Designing a minibinder for a HutD family protein

The target is a HutD family protein, or possibly one domain of it. Its site consists mostly of beta strands and adjoining loops, with a mix of aromatic, aliphatic and polar side chains.

Target sequence: MIRYLPASARVPQPWKNGGGVTREIAVSPPGASMTDFDWRISMATVDIAGPFSAFEGIDRHLTVLEGYLHLTVDGYAHPLQAEQGLAFAGDVPAQGEPLGGPVTDLNVMTQRGRFMATVTVVAPQARLTPFAGATVLLACAPTVVCSHKFNIYDALWLDDWPTDGAVNGAGKLIRIDILSV

The starting binder is a helical protein of 93 residues: MSKLEELLEKVRKNPDKFNYRAYKEMKELIEKEGKFEELLDFFKEFFEKYPEKAKKGFFPAQLANFIEILQKHPELKEVQNDFSDLIKKYYKQ

Modelled complex:
Amino acid sequence: MIRYLPASARVPQPWKNGGGVTREIAVSPPGASMTDFDWRISMATVDIAGPFSAFEGIDRHLTVLEGYLHLTVDGYAHPLQAEQGLAFAGDVPAQGEPLGGPVTDLNVMTQRGRFMATVTVVAPQARLTPFAGATVLLACAPTVVCSHKFNIYDALWLDDWPTDGAVNGAGKLIRIDILSV
Amino acid sequence: MSKLEELLEKVRKNPDKFNYRAYKEMKELIEKEGKFEELLDFFKEFFEKYPEKAKKGFFPAQLANFIEILQKHPELKEVQNDFSDLIKKYYKQ
Repeated sequence: MIRYLPASARVPQPWKNGGGVTREIAVSPPGASMTDFDWRISMATVDIAGPFSAFEGIDRHLTVLEGYLHLTVDGYAHPLQAEQGLAFAGDVPAQGEPLGGPVTDLNVMTQRGRFMATVTVVAPQARLTPFAGATVLLACAPTVVCSHKFNIYDALWLDDWPTDGAVNGAGKLIRIDILSV
Repeated sequence: MSKLEELLEKVRKNPDKFNYRAYKEMKELIEKEGKFEELLDFFKEFFEKYPEKAKKGFFPAQLANFIEILQKHPELKEVQNDFSDLIKKYYKQ
């Protein structure tokens, strides 16, 4: 099954402190709440330094899409520039400080012990190999994937891959693979 | 012994030192030295010796972090498969 997730359909959710905005890209099962999801993918803009919310029993992966983020996890600093990310436990203290301007980041959340996520950058024209779990492809520039035209940050959710078993990425993509463990 | 191997041995002797600082050092060393099989052996031993620590969020996060680094090395497909098999073996228990 292939689901098209246009960036234009996302609903912005401003943070209570005014320091950023979150937009959900995908959640499984569809319509799941923060207590019921198997996994959740979102994009955020971070304007002001501050703590991230903690989520008991959740594993988290943060990838910077735009800007430079000084991410602190459990007291240890991890500088992240565009295309860099970090997997970390979502129930330990974490803070983000944008350096030199606003940051756009990608967040993947998975239920610990049930799902694991990896996030990789796909070079232009790379051959995309099938994965046995769910895959979400996020366009980082206008591109064509599976004969469909994507604008920046449009996404494709693949539960079943095309029958030829491979797809060439025409432009830069972020690939999110969700493994059921 | 390489610097990565020395760091892994230090963590073997004191498992509480396997934290985000150790991850940061291991990442720098693995990118420089490319000793992914030694790292794989370390994860196998750590899970077997300290399964209660391996089930906390830190350990699965480190597996994900190193798989992502390893995916930048398509020539190491067998090692990539071994890391994936490690996840399946120890998480389904």

Every structure and binding outcome here comes from computation, with nothing measured. Each variant is made from and compared with the parent, the best design so far, and all swaps are in the binder.

1. What do G57Y and K88L do, when loop residue G57 only grazes target D59, A89 and R112, and K88 in helix 6 has no lasting contact? The variant is predicted to bind far worse. It has no reliable placement on the target. A tyrosine may crowd the loop, but the two effects cannot be separated.

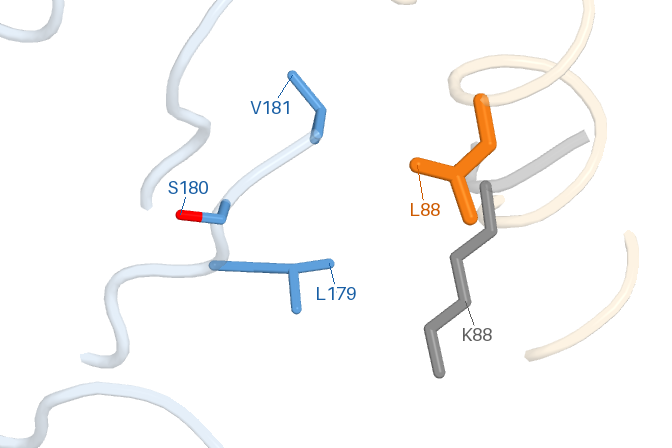
K88L near target L179, S180 and V181, with the old side chain gray, the new one orange and target residues blue. Here and below, any dashes link polar atoms that lie close in one sampled model; the text follows the consensus of the predictions, so the two can differ.

2. Binder R21 in helix 2 rests against target Y76, while E68 in helix 5 touches target H61, T118 and V119, hydrogen bonding to H61 and the V119 backbone. How do R21M and E68M fare? They are expected to hurt badly, leaving the binder's position uncertain. Methionine probably cannot replace glutamate's hydrogen bonds, though R21M may contribute.

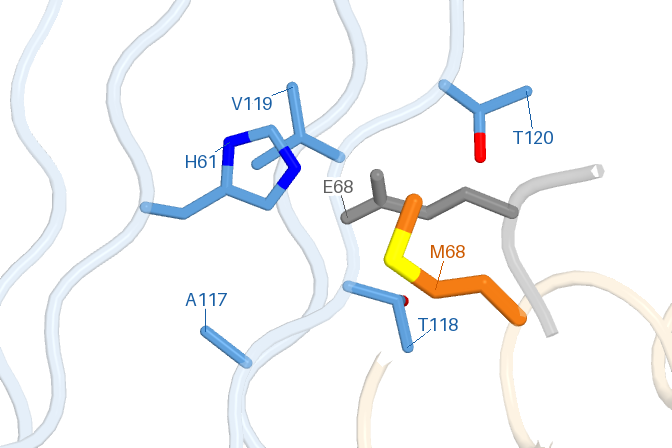
E68M beside target H61, T118 and V119.

3. What happens when E68W alone changes the residue that bonds to target H61 and V119? Predicted binding falls sharply, and no dependable complex emerges. This suggests that the spot needs glutamate's hydrogen bond acceptors, lacks room for a large ring, or both.

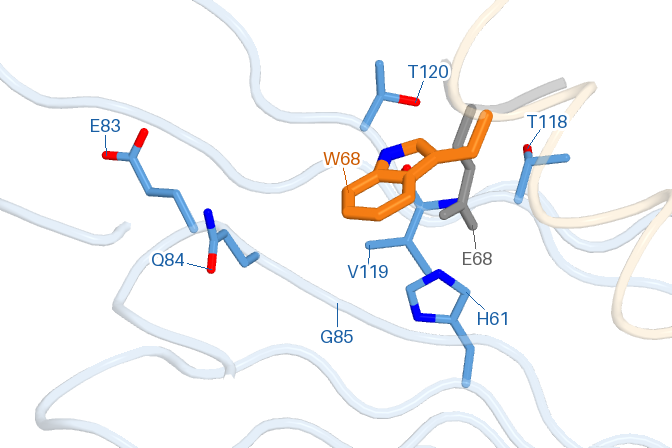
E68W among target H61, G85, T118 and V119.

4. In helix 2, K24 just brushes target A77. What comes of K24F? The variant is predicted to bind far better and becomes the parent. F24 lies against target Y76, A77, H78 and L86. Binder Y20 also gains contact with target V92, binder K27 reaches target L86, and binder Y23 hydrogen bonds to the target's A87 backbone. The ring likely covers a largely nonpolar patch and seats the whole helix.

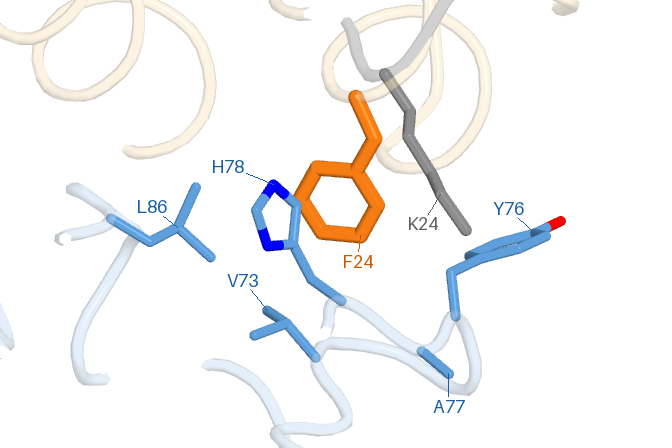
K24F with target V73, Y76, A77, H78 and L86.

5. How does the parent respond to R21S and N65P, given that R21 touches target Y76, while N65 in helix 5 touches target L86 and A87 and bonds to the A87 backbone? The pair is predicted to destabilize the complex greatly, and the binder finds no clear position. Proline is the likelier cause, since it disrupts helices and cannot donate a hydrogen bond.

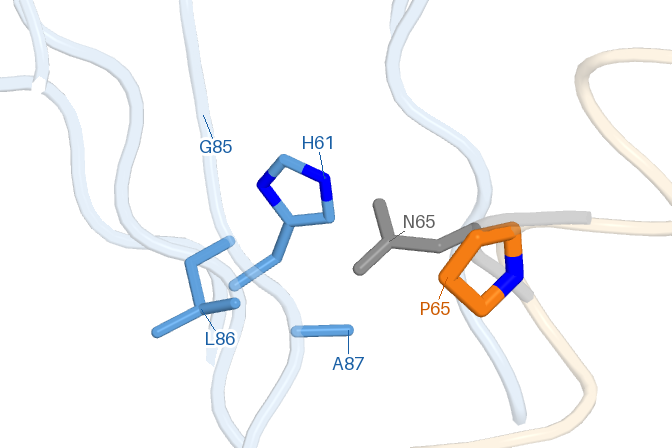
N65P near target H61, G85, L86 and A87.

6. F24Q replaces the ring lying on target Y76, A77, H78 and L86, and K56A shortens a loop residue that skims target R112. What follows? Much weaker binding is expected, with no trustworthy arrangement of the chains. Polar glutamine is probably a poor substitute for the ring, although K56A may play a part.

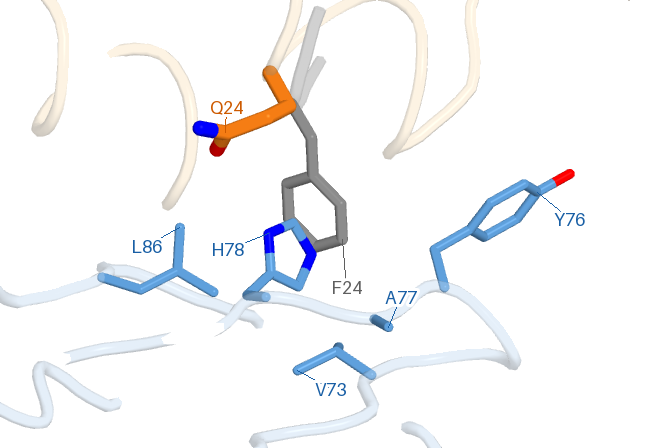
F24Q facing target Y76, A77, H78 and L86.

7. A61 in helix 5 sits against target A87 and F88, while the binder's terminal Q93 touches target G113 and bonds to the target's R112 backbone. What do A61K and Q93Y bring? They are predicted to hurt a great deal. K61 contacts target D59, F88 and A89, forming a salt bridge with D59 but also approaching the target's positive R112. Y93 makes no stable contact, though binder Y91 gains one with target M116. Repulsion, crowding or the lost terminal bond may outweigh the salt bridge.

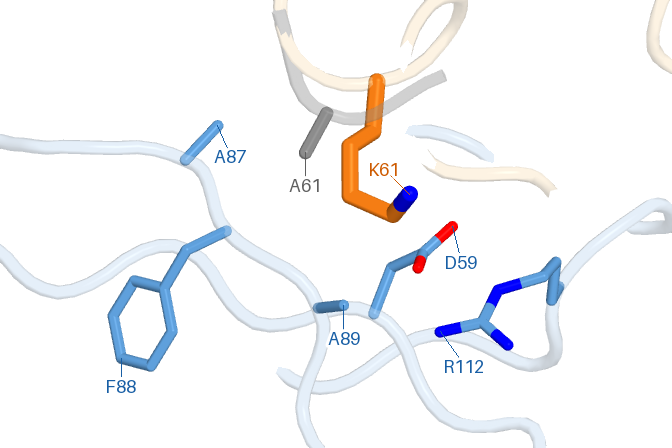
A61K among target D59, A87, F88, A89 and R112.

8. What if F24I changes the residue on target Y76, A77, H78 and L86, and A61V the one on target A87 and F88? This variant is predicted to bind far worse and cannot be placed with confidence. Both positions stay hydrophobic, so shape seems to matter: isoleucine lacks a flat face, and valine may be too bulky.

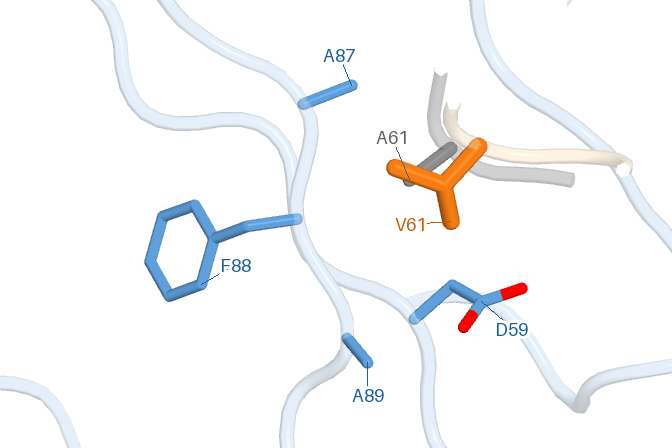
A61V beside target D59, A87, F88 and A89.

9. Q80 in helix 6 has no regular partner on the target, whereas Q93 engages target G113 and the R112 backbone. How do Q80K and Q93K turn out? Together they are expected to help, and both pass into the parent. K80 stays off the target, K93 only brushes target R112 and G113, and binder A61 gains contact with target D59. These contacts do not readily explain the gain.

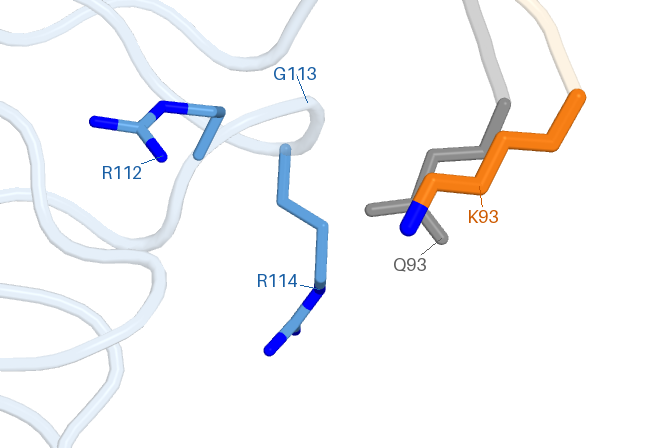
Q93K near target R112, G113 and R114.

10. What is the effect of R21S and F24K, where both old residues touch target Y76, and F24 also covers target A77, H78 and L86? A large loss of stability is predicted for the complex. S21 still meets Y76, and K24 bonds to the A77 backbone. Binder Y23 loses its bond to target A87, while binder K27 loses target L86 and a bond to the target's G85 backbone. The missing ring probably loosens helix 2.

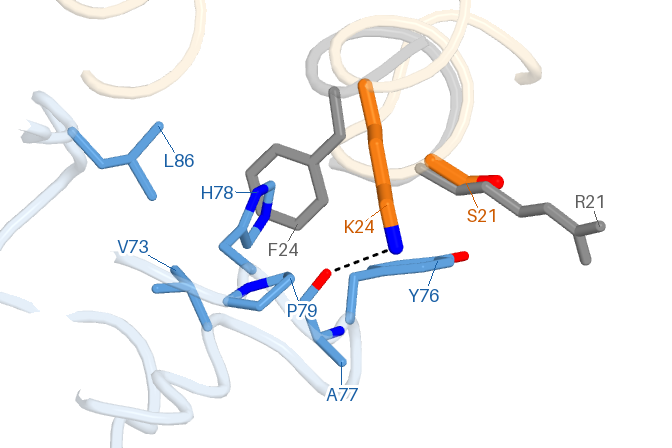
F24K and R21S with target Y76, A77, H78 and L86.

11. And what does F24K do by itself, at the patch formed by target Y76, A77, H78 and L86? It too is predicted to bind far worse. K24 merely skims target A77 and P79, and binder Y23 and K27 suffer the same losses, although binder Q71 picks up target T120. This swap is enough to do the damage, supporting the idea that the ring holds its neighbors in place.

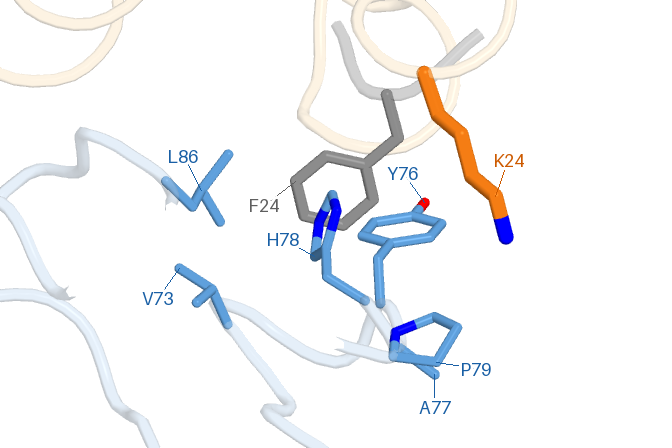
F24K beside target Y76, A77, H78, P79 and L86.

12. L63 in helix 5 makes no consistent contact with the target. What happens when L63A accompanies F24K, which takes the ring off the same patch? The combination is expected to hurt severely. A63 remains off the target, K24 lightly touches target A77, H78 and P79, and the binder's Y23 and K27 contacts again disappear. Losing the ring likely accounts for much of this.

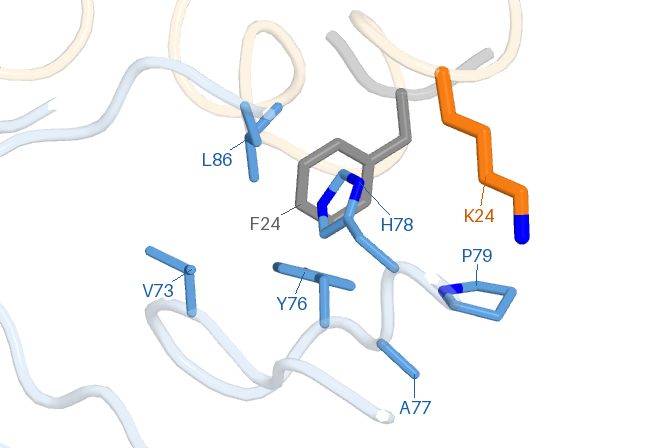
F24K near target V73, Y76, A77, H78, P79 and L86.

13. How do R21K and K56Q perform, with R21 lying on target Y76 and loop residue K56 now lacking a steady partner? The variant is predicted to bind better and takes over as the parent. K21 keeps the Y76 contact, and Q56 stays free. The backbone of binder G57 gains a hydrogen bond to target R112, while binder K27 loses its bond to target G85. Removing a positive charge may let the loop approach R112, but neither swap is tested alone.

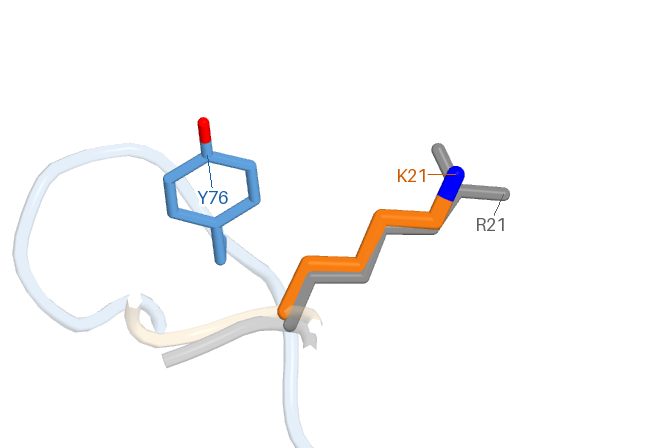
R21K next to target Y76.

14. In helix 2, Y20 touches target V73, D74, Y76, F88 and V92 and bonds to the target's A89 backbone, while K27 leans on target L86. What results from Y20F and K27L? They are predicted to destabilize the complex substantially. F20 retains only V73, D74 and V92, and L27 hardly reaches L86. Binder N19 and Y23 lose their contacts with target Y76 and L86, respectively. The tyrosine hydroxyl may anchor this region, though K27L could share the blame.

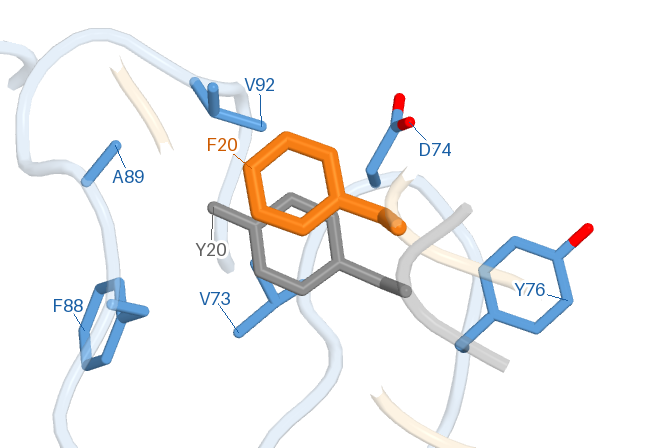
Y20F among target V73, D74, Y76, F88, A89 and V92.

15. Binder N65 now rests on target A87 without a hydrogen bond. What does N65V change? Predicted binding is far worse. V65 still touches A87, but binder Y20, F24 and K27 lose target V92, A77 and L86, respectively. A branched, nonpolar side chain may fit poorly beside the target's backbone and shift helix 2.

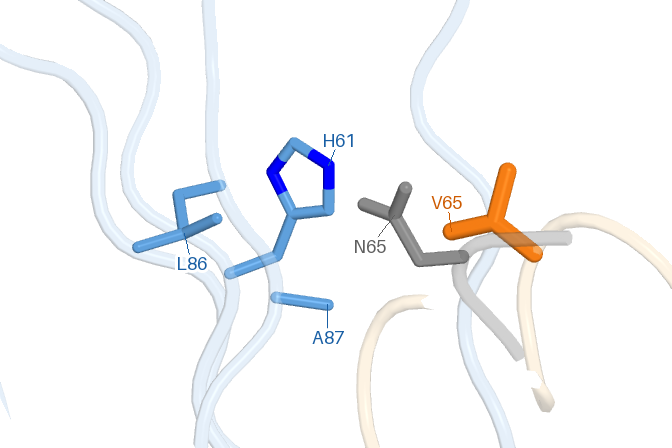
N65V with target H61, L86 and A87.

16. What about K27I and N65T, at the residues touching target L86 and A87, respectively? The pair is expected to hurt, though less severely than N65V. Both new residues contact L86, and T65 bonds to the A87 backbone. Contacts form elsewhere with target H78, T118 and T120, but binder Y20 loses target V92, binder Y23 loses target L86, and binder G57 loses its bond to target R112. Threonine's hydroxyl may partly offset a valine-like shape, although the second swap clouds the comparison.

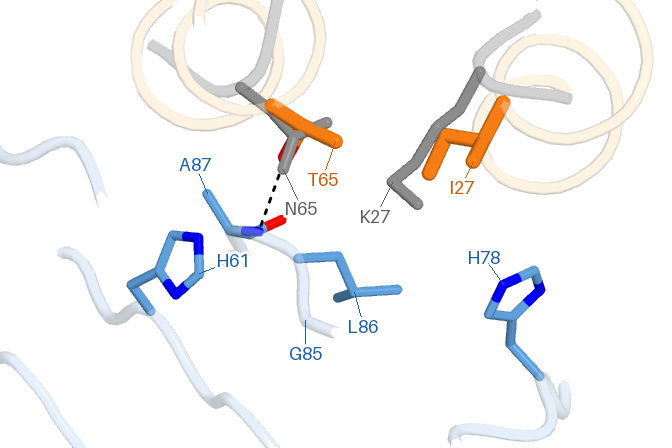
N65T and K27I near target H61, H78, G85, L86 and A87.

17. F24 covers target V73, Y76, A77, H78 and L86, and E68 touches target T118 and bonds to target H61 and V119. Where do F24D and E68I lead? Binding is predicted to be much poorer, with no convincing placement. Putting a charge on the nonpolar patch and removing glutamate's hydrogen bonds probably weakens two anchors at once.

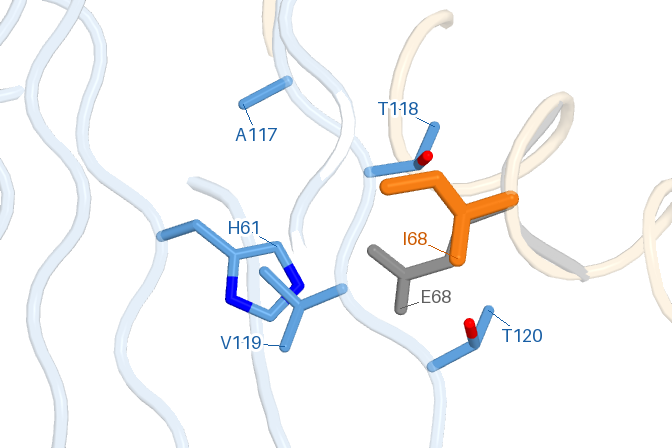
E68I, overlaid on the parent's pose, with target H61, T118 and V119.

The best design is variant 13, which carries R21K, K24F, K56Q, Q80K and Q93K. It is predicted to bind far better than the start, and its interface is modelled with confidence.

Final sequence: MSKLEELLEKVRKNPDKFNYKAYFEMKELIEKEGKFEELLDFFKEFFEKYPEKAKQGFFPAQLANFIEILQKHPELKEVKNDFSDLIKKYYKK

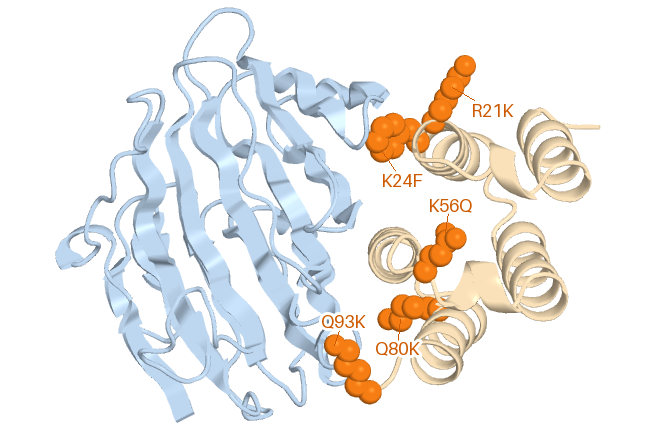
The final complex, with the target pale blue, the binder pale orange and side chains that differ from the start as orange spheres.

For this target, the predictions favor an interface carried by binder helices 2 and 5. The clearest preference is for phenylalanine at position 24, against target V73, Y76, A77, H78 and L86. Nearby, binder Y20 and Y23 combine ring packing with hydrogen bonds to the target backbone at A89 and A87. On helix 5, the favored designs keep a small alanine at 61, asparagine at 65, and glutamate at 68 to bond with target H61 and V119. Nonpolar binder A64, I67 and I87 cover target M116. Lysines at 21, 80 and 93 and glutamine at 56 are supported only as paired swaps.

The predictions argue most directly against lysine at binder position 24, valine at 65 and tryptophan at 68. Combined swaps also suggest avoiding other nonaromatic residues at 24, larger side chains at 61, proline at 65, nonpolar residues at 68 and loss of the hydroxyl at 20.